# A minibinder against the ribonuclease P protein

The target was the protein component of ribonuclease P from Nitrospirota, part of the enzyme that trims the 5′ leader from precursor tRNAs. Its binding site, rich in lysine and arginine, spanned the end of a helix, several strands and the neighbouring loops.

Target sequence: MGCGEETPPCPMTPNTHRGDGIFLRSSRDIQIVKQHGRRMSTGLFNLLAYKMDDAPSRVGIIVGKRFGNAVRRNRAKRVFRELVRQLYPDLVAGRGLLVFPKRDALLQSREGLVQAWRTSLERLHLLRSRAC

Starting minibinder, 81 residues: PRYFFKKAKASSEREIYEEMRNFIDEVIRYLEENGLSEKYRLESLFMSIFEEQDEARLQLIYSDGEDEIFFNLMIEEEEEE

Computed backbone of the complex, before any changes:
């Protein structure tokens, strides 16, 4: 897949979902992404991405017991939901994503965490091309 | 692509390493027994141990340039009796 002229002849389907419709919550769908997704790790989170057919992308946030107590886990979920919402309009369609926060993510500035998220999506070719 | 998935349990660091070693041997054997070892090469390796996660994982992705084979191992913590 080359990116010389940037956009392929057939445009990808835009993501149009808002609110809770952008999050992956089904246990079945989560298991599919866990089993088929391509993995990437950063110092702030682990990420899985699975290419699906022409459907809106959805992002699941997985915070296990080893992360911390319920207060810390709920804070992690809230922080990452806001993070996901912020960049969702730029996310390509047709993907299932899972993000697994690490504790260090909660120590980052919002700007730093956003940049890490954006960089990860760029490395996986998950961001839409922008007209400039 | 083809997908292979294995679950295991471990109660110690040594057992985790043994499960990962055994899984790698199984992957190599599979590729050899199916005549894939000359064309397919390891493209990606991802490993995580329990860290802040409830499971340890090993993922190997092999490719021949056109197709991919995903090998996934998931290791859960064994409950003490």
């Amino acid at each position: 897949m080359g990116c010389g002229e940037e956009t392929p002849p057939c445009p990808m389907t835009p993501n149009t979902h808002r609110g809770d419709g952008i999050f992956l919550r089904s246990s079945r769908d989560i298991q599919i992404v866990k089993q088929h997704g391509r993995r990437m790790s950063t110092g702030l989170f682990n990420l899985l991405a699975y290419k699906m057919d022409d459907a809106p992308s959805r992002v699941g946030i997985i915070v296990g017991k080893r992360f911390g107590n319920a207060v810390r886990r709920n804070r992690a979920k809230r922080v990452f939901r806001e993070l996901v919402r912020q960049l969702y309009p730029d996310l390509v369609a047709g993907r299932g994503l899972l993000v697994f926060p690490k504790r260090d993510a909660l120590l980052q500035s919002r700007e730093g965490l956003v940049q890490a998220w954006r960089t990860s999506l760029e490395r996986l070719h998950l961001l839409r091309s922008r007209a400039c | 692509p083809r997908y292979f998935f294995k679950k295991a349990k471990a109660s110690s660091e040594r057992e985790i390493y043994e499960e990962m070693r055994n899984f790698i041997d199984e992957v190599i054997r599979y590729l050899e027994e199916n005549g894939l070892s000359e064309k397919y090469r390891l493209e990606s390796l991802f490993m995580s141990i329990f860290e802040e996660q409830d499971e340890a994982r090993l993922q190997l992705i092999y490719s021949d340039g056109e197709d991919e084979i995903f090998f996934n191992l998931m290791i859960e913590e064994e409950e003490e009796e």

The binder faced this site with four strands and a loop. Much of its sheet lay against target residues K34 to S41, while the loop reached toward R66 and the stretch from F100 to R103. Each round applied one or two swaps to the parent sequence, the best design so far. All structures and all shifts in binding described here came from computation, and none was checked by experiment.

## The binder's third strand and the loop before it

Round 1 tried E51Y/Q59E, which ranked lower than the parent sequence. Binder E51 had formed a salt bridge with target K102, while binder Q59 had rested on R39 and hydrogen-bonded to the backbone of G37 and R39. The variant could not be placed reliably, so its contacts were unknown. Tyrosine cannot keep a salt bridge, and glutamate lacks glutamine's hydrogen-bond donor, so either swap could have been responsible.

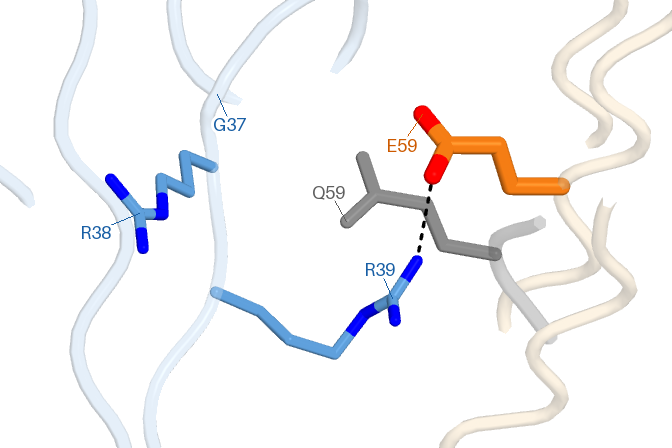
The Q59E swap, with the old side chain in gray, the new one in orange, and target G37, R38 and R39 in blue. Dashes in these pictures mark polar contacts in a single prediction; the discussion ignores those that don't recur across predictions.

In round 2, I61M was disfavored by the calculation. Binder I61 had lain against target R38, whose long side chain offers a hydrocarbon surface as well as a charge. Flexible methionine may have fitted that surface less well than branched isoleucine, but there was no dependable model to check.

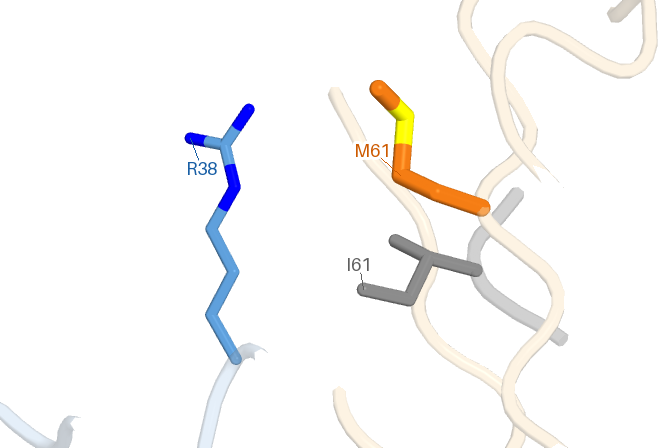
I61M beside target R38.

Round 3 tested I61E, and this too was expected to hurt. A glutamate near target R38 might have formed a salt bridge, yet no trustworthy arrangement emerged. With both a nonpolar and an acidic replacement disfavored, isoleucine's shape seemed to matter, and the starting design remained the parent sequence.

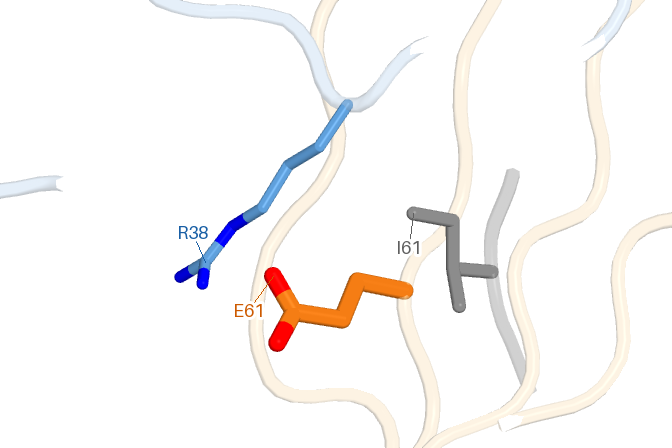
I61E beside target R38.

With Q53H/R57H in round 4, the modelled interaction got far stronger, and both swaps were carried forward. Binder H53 kept the glutamine's backbone hydrogen bond to target R66 and its contact with F100, and added a hydrogen bond to N46. Binder R57 had bonded to the backbone of target K34, but had also held a positive charge close to K34 and R39. H57 gave up K34 and hydrogen-bonded to R39. Elsewhere, the backbone of binder E51 gained a bond to R66, and binder E52 lost its salt bridge with R103.

Histidine is polar but usually uncharged, so relief of repulsion at position 57 was a plausible contributor, as was the added bond at 53. Neither swap was tested alone.

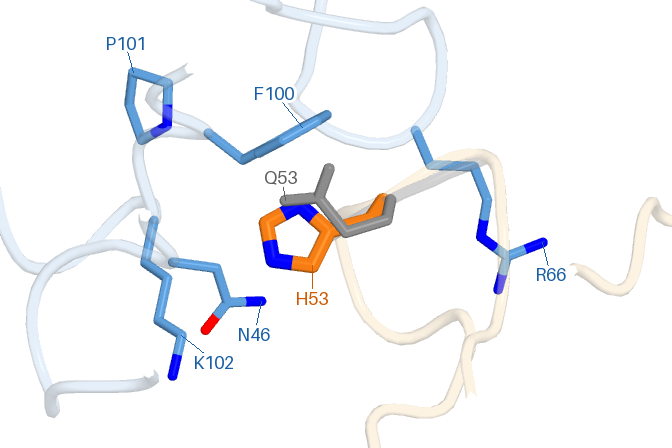
Q53H with target N46, R66, F100, P101 and K102.

## The binder's acidic side chains and tail

D54F/E68P, in round 5, left the ranking about where it was and was not kept. Binder D54 had hydrogen-bonded to the backbone of target K65 and R66, whereas F54 leaned on those residues. Binder P68 offered no lasting contact in place of E68's salt bridge with target R38. Meanwhile binder F50 shifted from R66 to N46 and L48, and binder Y3 reached Y50. New packing may have offset the lost polar contacts.

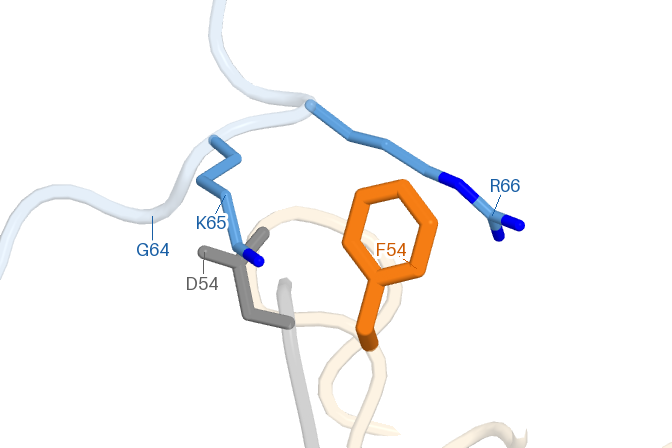
D54F with target G64, K65 and R66.

Round 6 introduced E81Q, to which the calculation was essentially indifferent, so the parent sequence stayed. Neither side chain at the binder's C-terminus engaged the target consistently. The backbone bond from binder H53 to target R66 disappeared without evident cost.

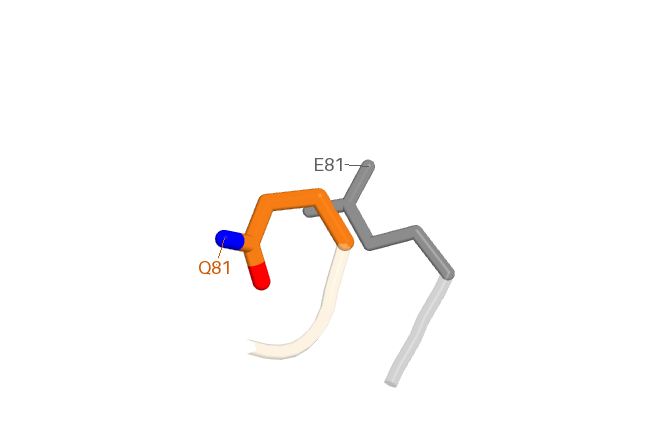
E81Q, with the old binder laid onto the new pose and no target residue near enough to draw.

## Around target K34 to R38

Y3H ranked lower in round 7. On the binder's first strand, Y3 had sat against target H36, and histidine did the same. The contacts did not explain the drop.

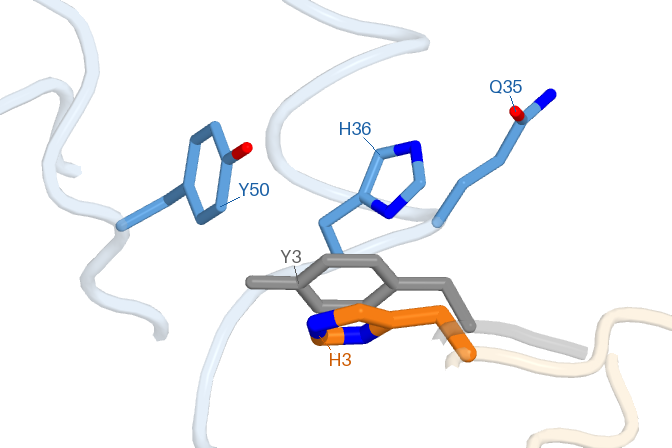
Y3H with target Q35, H36 and Y50.

Round 8 made the swap Y3I, and the modelled interaction got weaker. Isoleucine also met target H36, so simply touching that residue was evidently not enough.

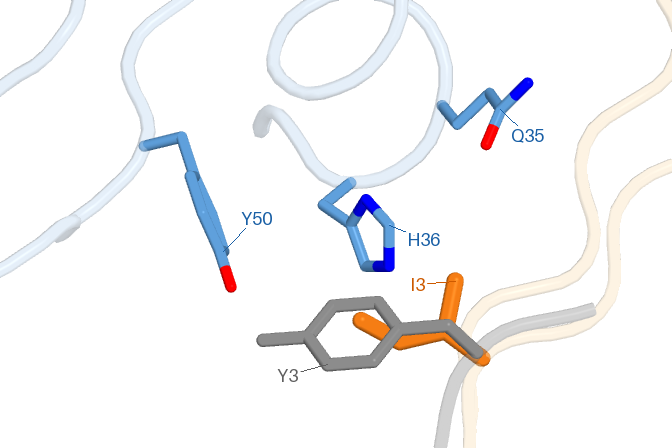
Y3I with target Q35, H36 and Y50.

In round 9, E55R/E68D was strongly disfavored. In the parent sequence, binder E55 formed a salt bridge with target K34, and binder E68 formed one with R38. The variant yielded no reliable complex. Arginine at 55 would face a like charge, and the shorter aspartate at 68 might fall short of its partner. Round 5 had tolerated losing E68, which cast more suspicion on the charge reversal, although neither round isolated a swap.

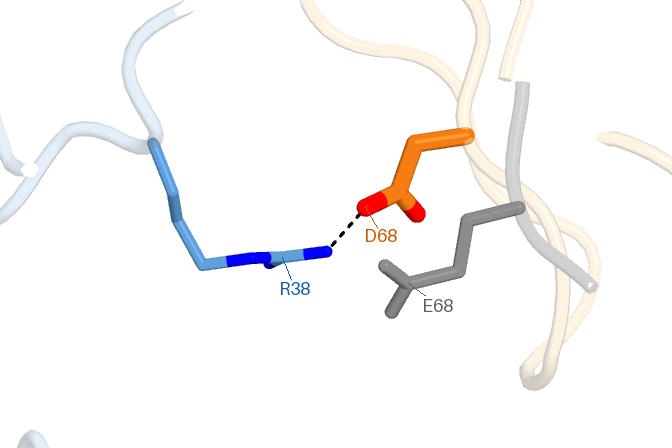
E68D beside target R38.

Y3L, in round 10, was expected to hurt. Leucine touched target Q35 as well as H36, while binder H53 lost its hydrogen bond to N46. Histidine, isoleucine and leucine are all smaller than tyrosine, suggesting that its broad phenolic ring covered this patch better. The round 4 design remained the parent sequence.

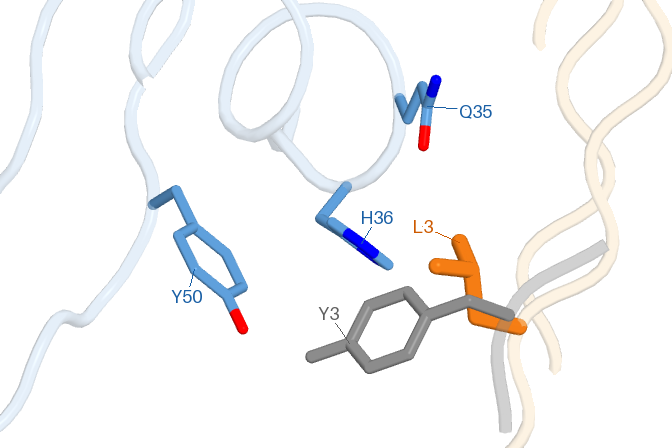
Y3L with target Q35, H36 and Y50.

## Across the binder's sheet

Round 11 brought E77I, which ranked far higher and entered the parent sequence. On the binder's fourth strand, E77 had formed a salt bridge with target R66, whereas I77 made no persistent target contact. Binder F50 moved from R66 onto N46 and L48, and binder Y3 gained Y50. Binder F46 lost contact with target N46, and binder E51 lost its backbone bond to R66.

The same rearrangement had accompanied an unchanged ranking in round 5, so the contacts alone did not account for the gain. Isoleucine is well suited to strands and may have steadied the binder's sheet.

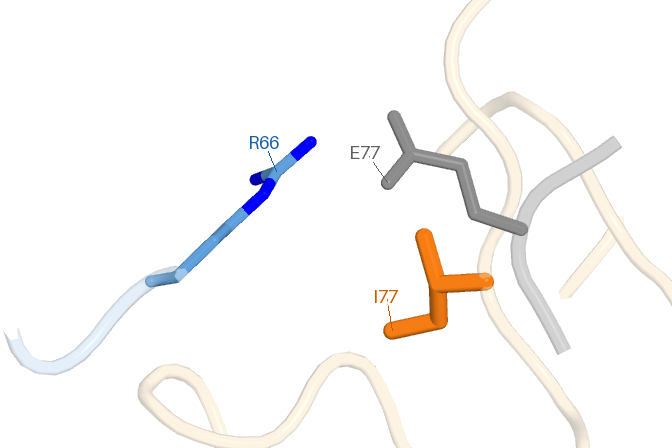
E77I near target R66.

The calculation disfavored F46R in round 12. Binder F46, on the second strand, had spread across target R39, M40 and S41, but arginine only grazed R39. Binder S48 and E52 gained contacts, while binder E55 and M74 lost their hold on K34 and binder I61 left R38. Exchanging a flat ring for a positive charge beside R39 probably unsettled this side of the interface.

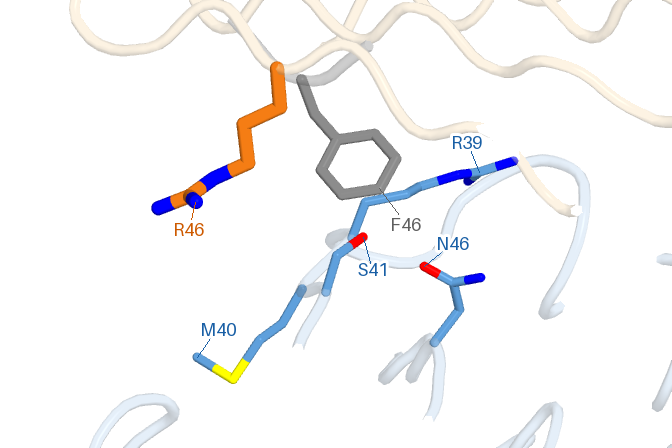
Binder F46R with target R39, M40, S41 and N46.

Round 13 combined I61H/N72E and ranked far lower. Binder I61 had supported target R38, and binder N72 had hydrogen-bonded to the backbone of Q35. The variant's placement was too uncertain to interpret. The result fitted the earlier sensitivity of position 61, but losing the amide at 72 could also have contributed.

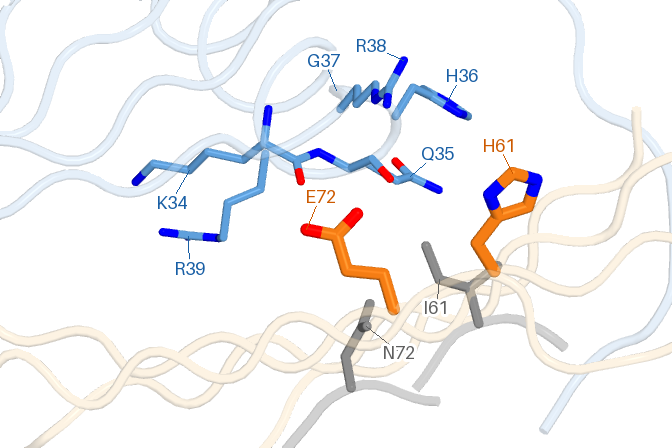
I61H/N72E with target K34 through R39.

F70D weakened the modelled interaction in round 14. The ring of binder F70 had lain against target R38, and aspartate replaced that contact with a salt bridge. Binder Q59 also gained contact with R38, while binder E79 lost contact with R66. Because binder E68 already paired with R38, another acid may have added too little to repay the cost of shedding its water.

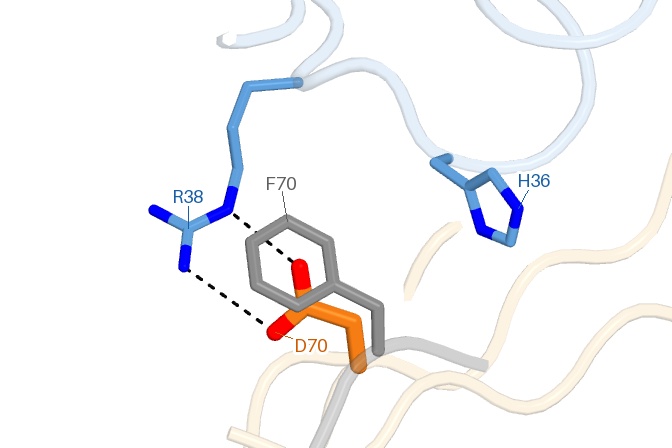
F70D with target H36 and R38.

In round 15, F70Q ranked about level with the parent sequence and was not adopted. Glutamine merely brushed target H36 and R38, and binder E52 picked up contact with R66. The aromatic ring therefore seemed dispensable, and aspartate's penalty more likely came from its charge or short reach.

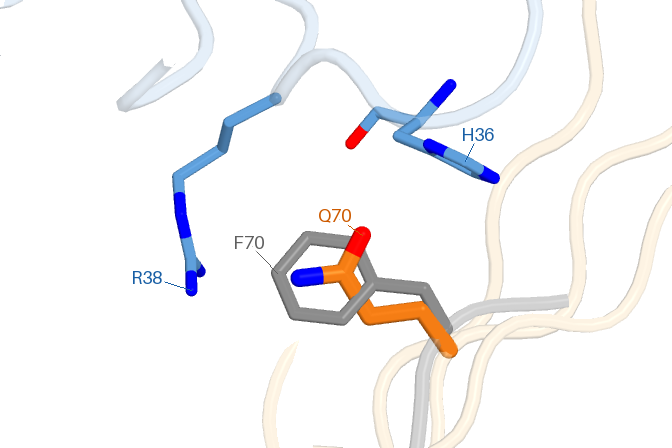
F70Q with target H36 and R38.

## The binder's second strand at target S41

S48E, in round 16, was expected to help and was carried forward. Binder S48 had hardly reached target S41 and N46. The longer glutamate settled against S41 and hydrogen-bonded to it. Binder E52 also gained contact with target R66 and a backbone-to-backbone hydrogen bond with K65. Since E48 formed no salt bridge, its reach and its ability to accept a hydrogen bond were the likelier reasons.

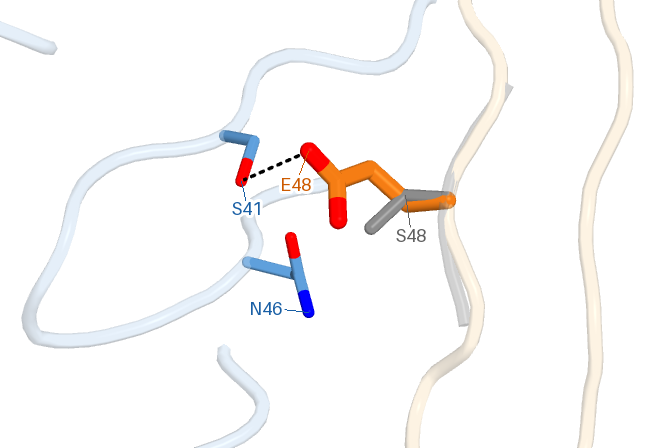
S48E with target S41 and N46.

Round 17 tried F46L, which ranked lower and was discarded. Leucine still met target R39 and M40 but no longer reached S41, and binder E52 lost its newly gained contacts with K65 and R66. Like arginine, it covered less of the target strand than phenylalanine, suggesting that the ring's breadth mattered beyond its nonpolar character.

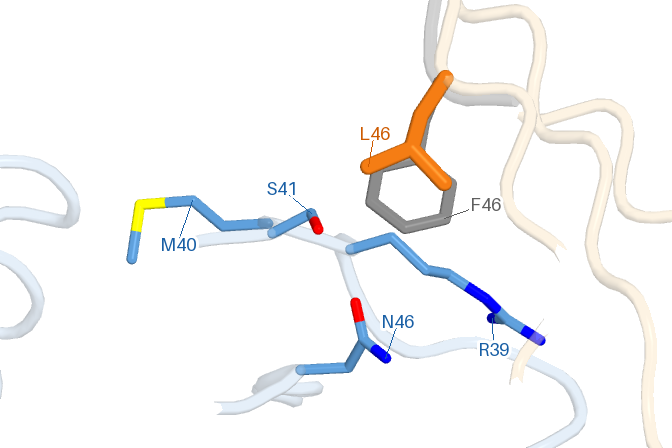
Binder F46L with target R39, M40, S41 and N46.

## The whole interface

The best design came from round 16. It carried S48E/Q53H/R57H/E77I, ranked far higher than the start, and had a confidently predicted interface.

Final sequence: PRYFFKKAKASSEREIYEEMRNFIDEVIRYLEENGLSEKYRLESLFMEIFEEHDEAHLQLIYSDGEDEIFFNLMIEIEEEE

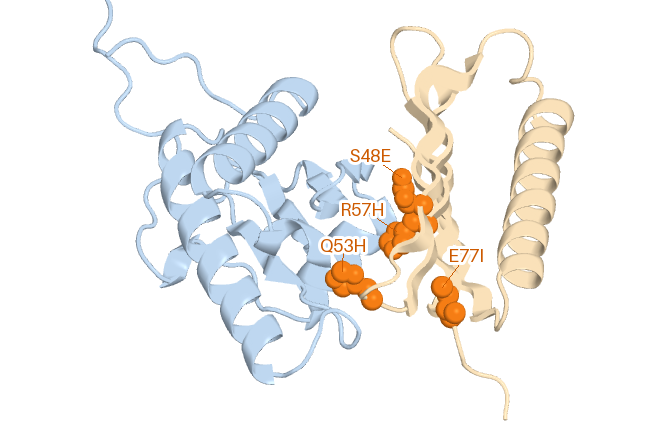
The final complex, with the target in pale blue, the binder in pale orange, and side chains that differ from the start as orange spheres.

In this model, binder H53 nestled against target I62, V63, G64 and F100, with its hydrogen bonds now going to the backbone of I62 and G64. Binder E55 paired with target K34, E68 with R38, and both D54 and E79 with R66.

For this target, the predictions favor broad aromatic side chains at binder position 3, against H36 and Y50, and at position 46, across R39 to S41. They favor isoleucine at 61 against R38 and a glutamate at 48 long enough to bond to S41. They also favor histidines at 53 and 57, taken as a pair, and isoleucine at 77 even without a direct contact. Keeping the amides at 59 and 72 and the acid at 55 is supported only by paired swaps, while position 70 accepts either phenylalanine or glutamine.

The predictions disfavor smaller side chains at 3 and 46, and designs that put arginine beside target K34 or R39. They also caution against adding acids simply because the site is basic: those at 61 and 70 ranked lower, even when a new salt bridge formed.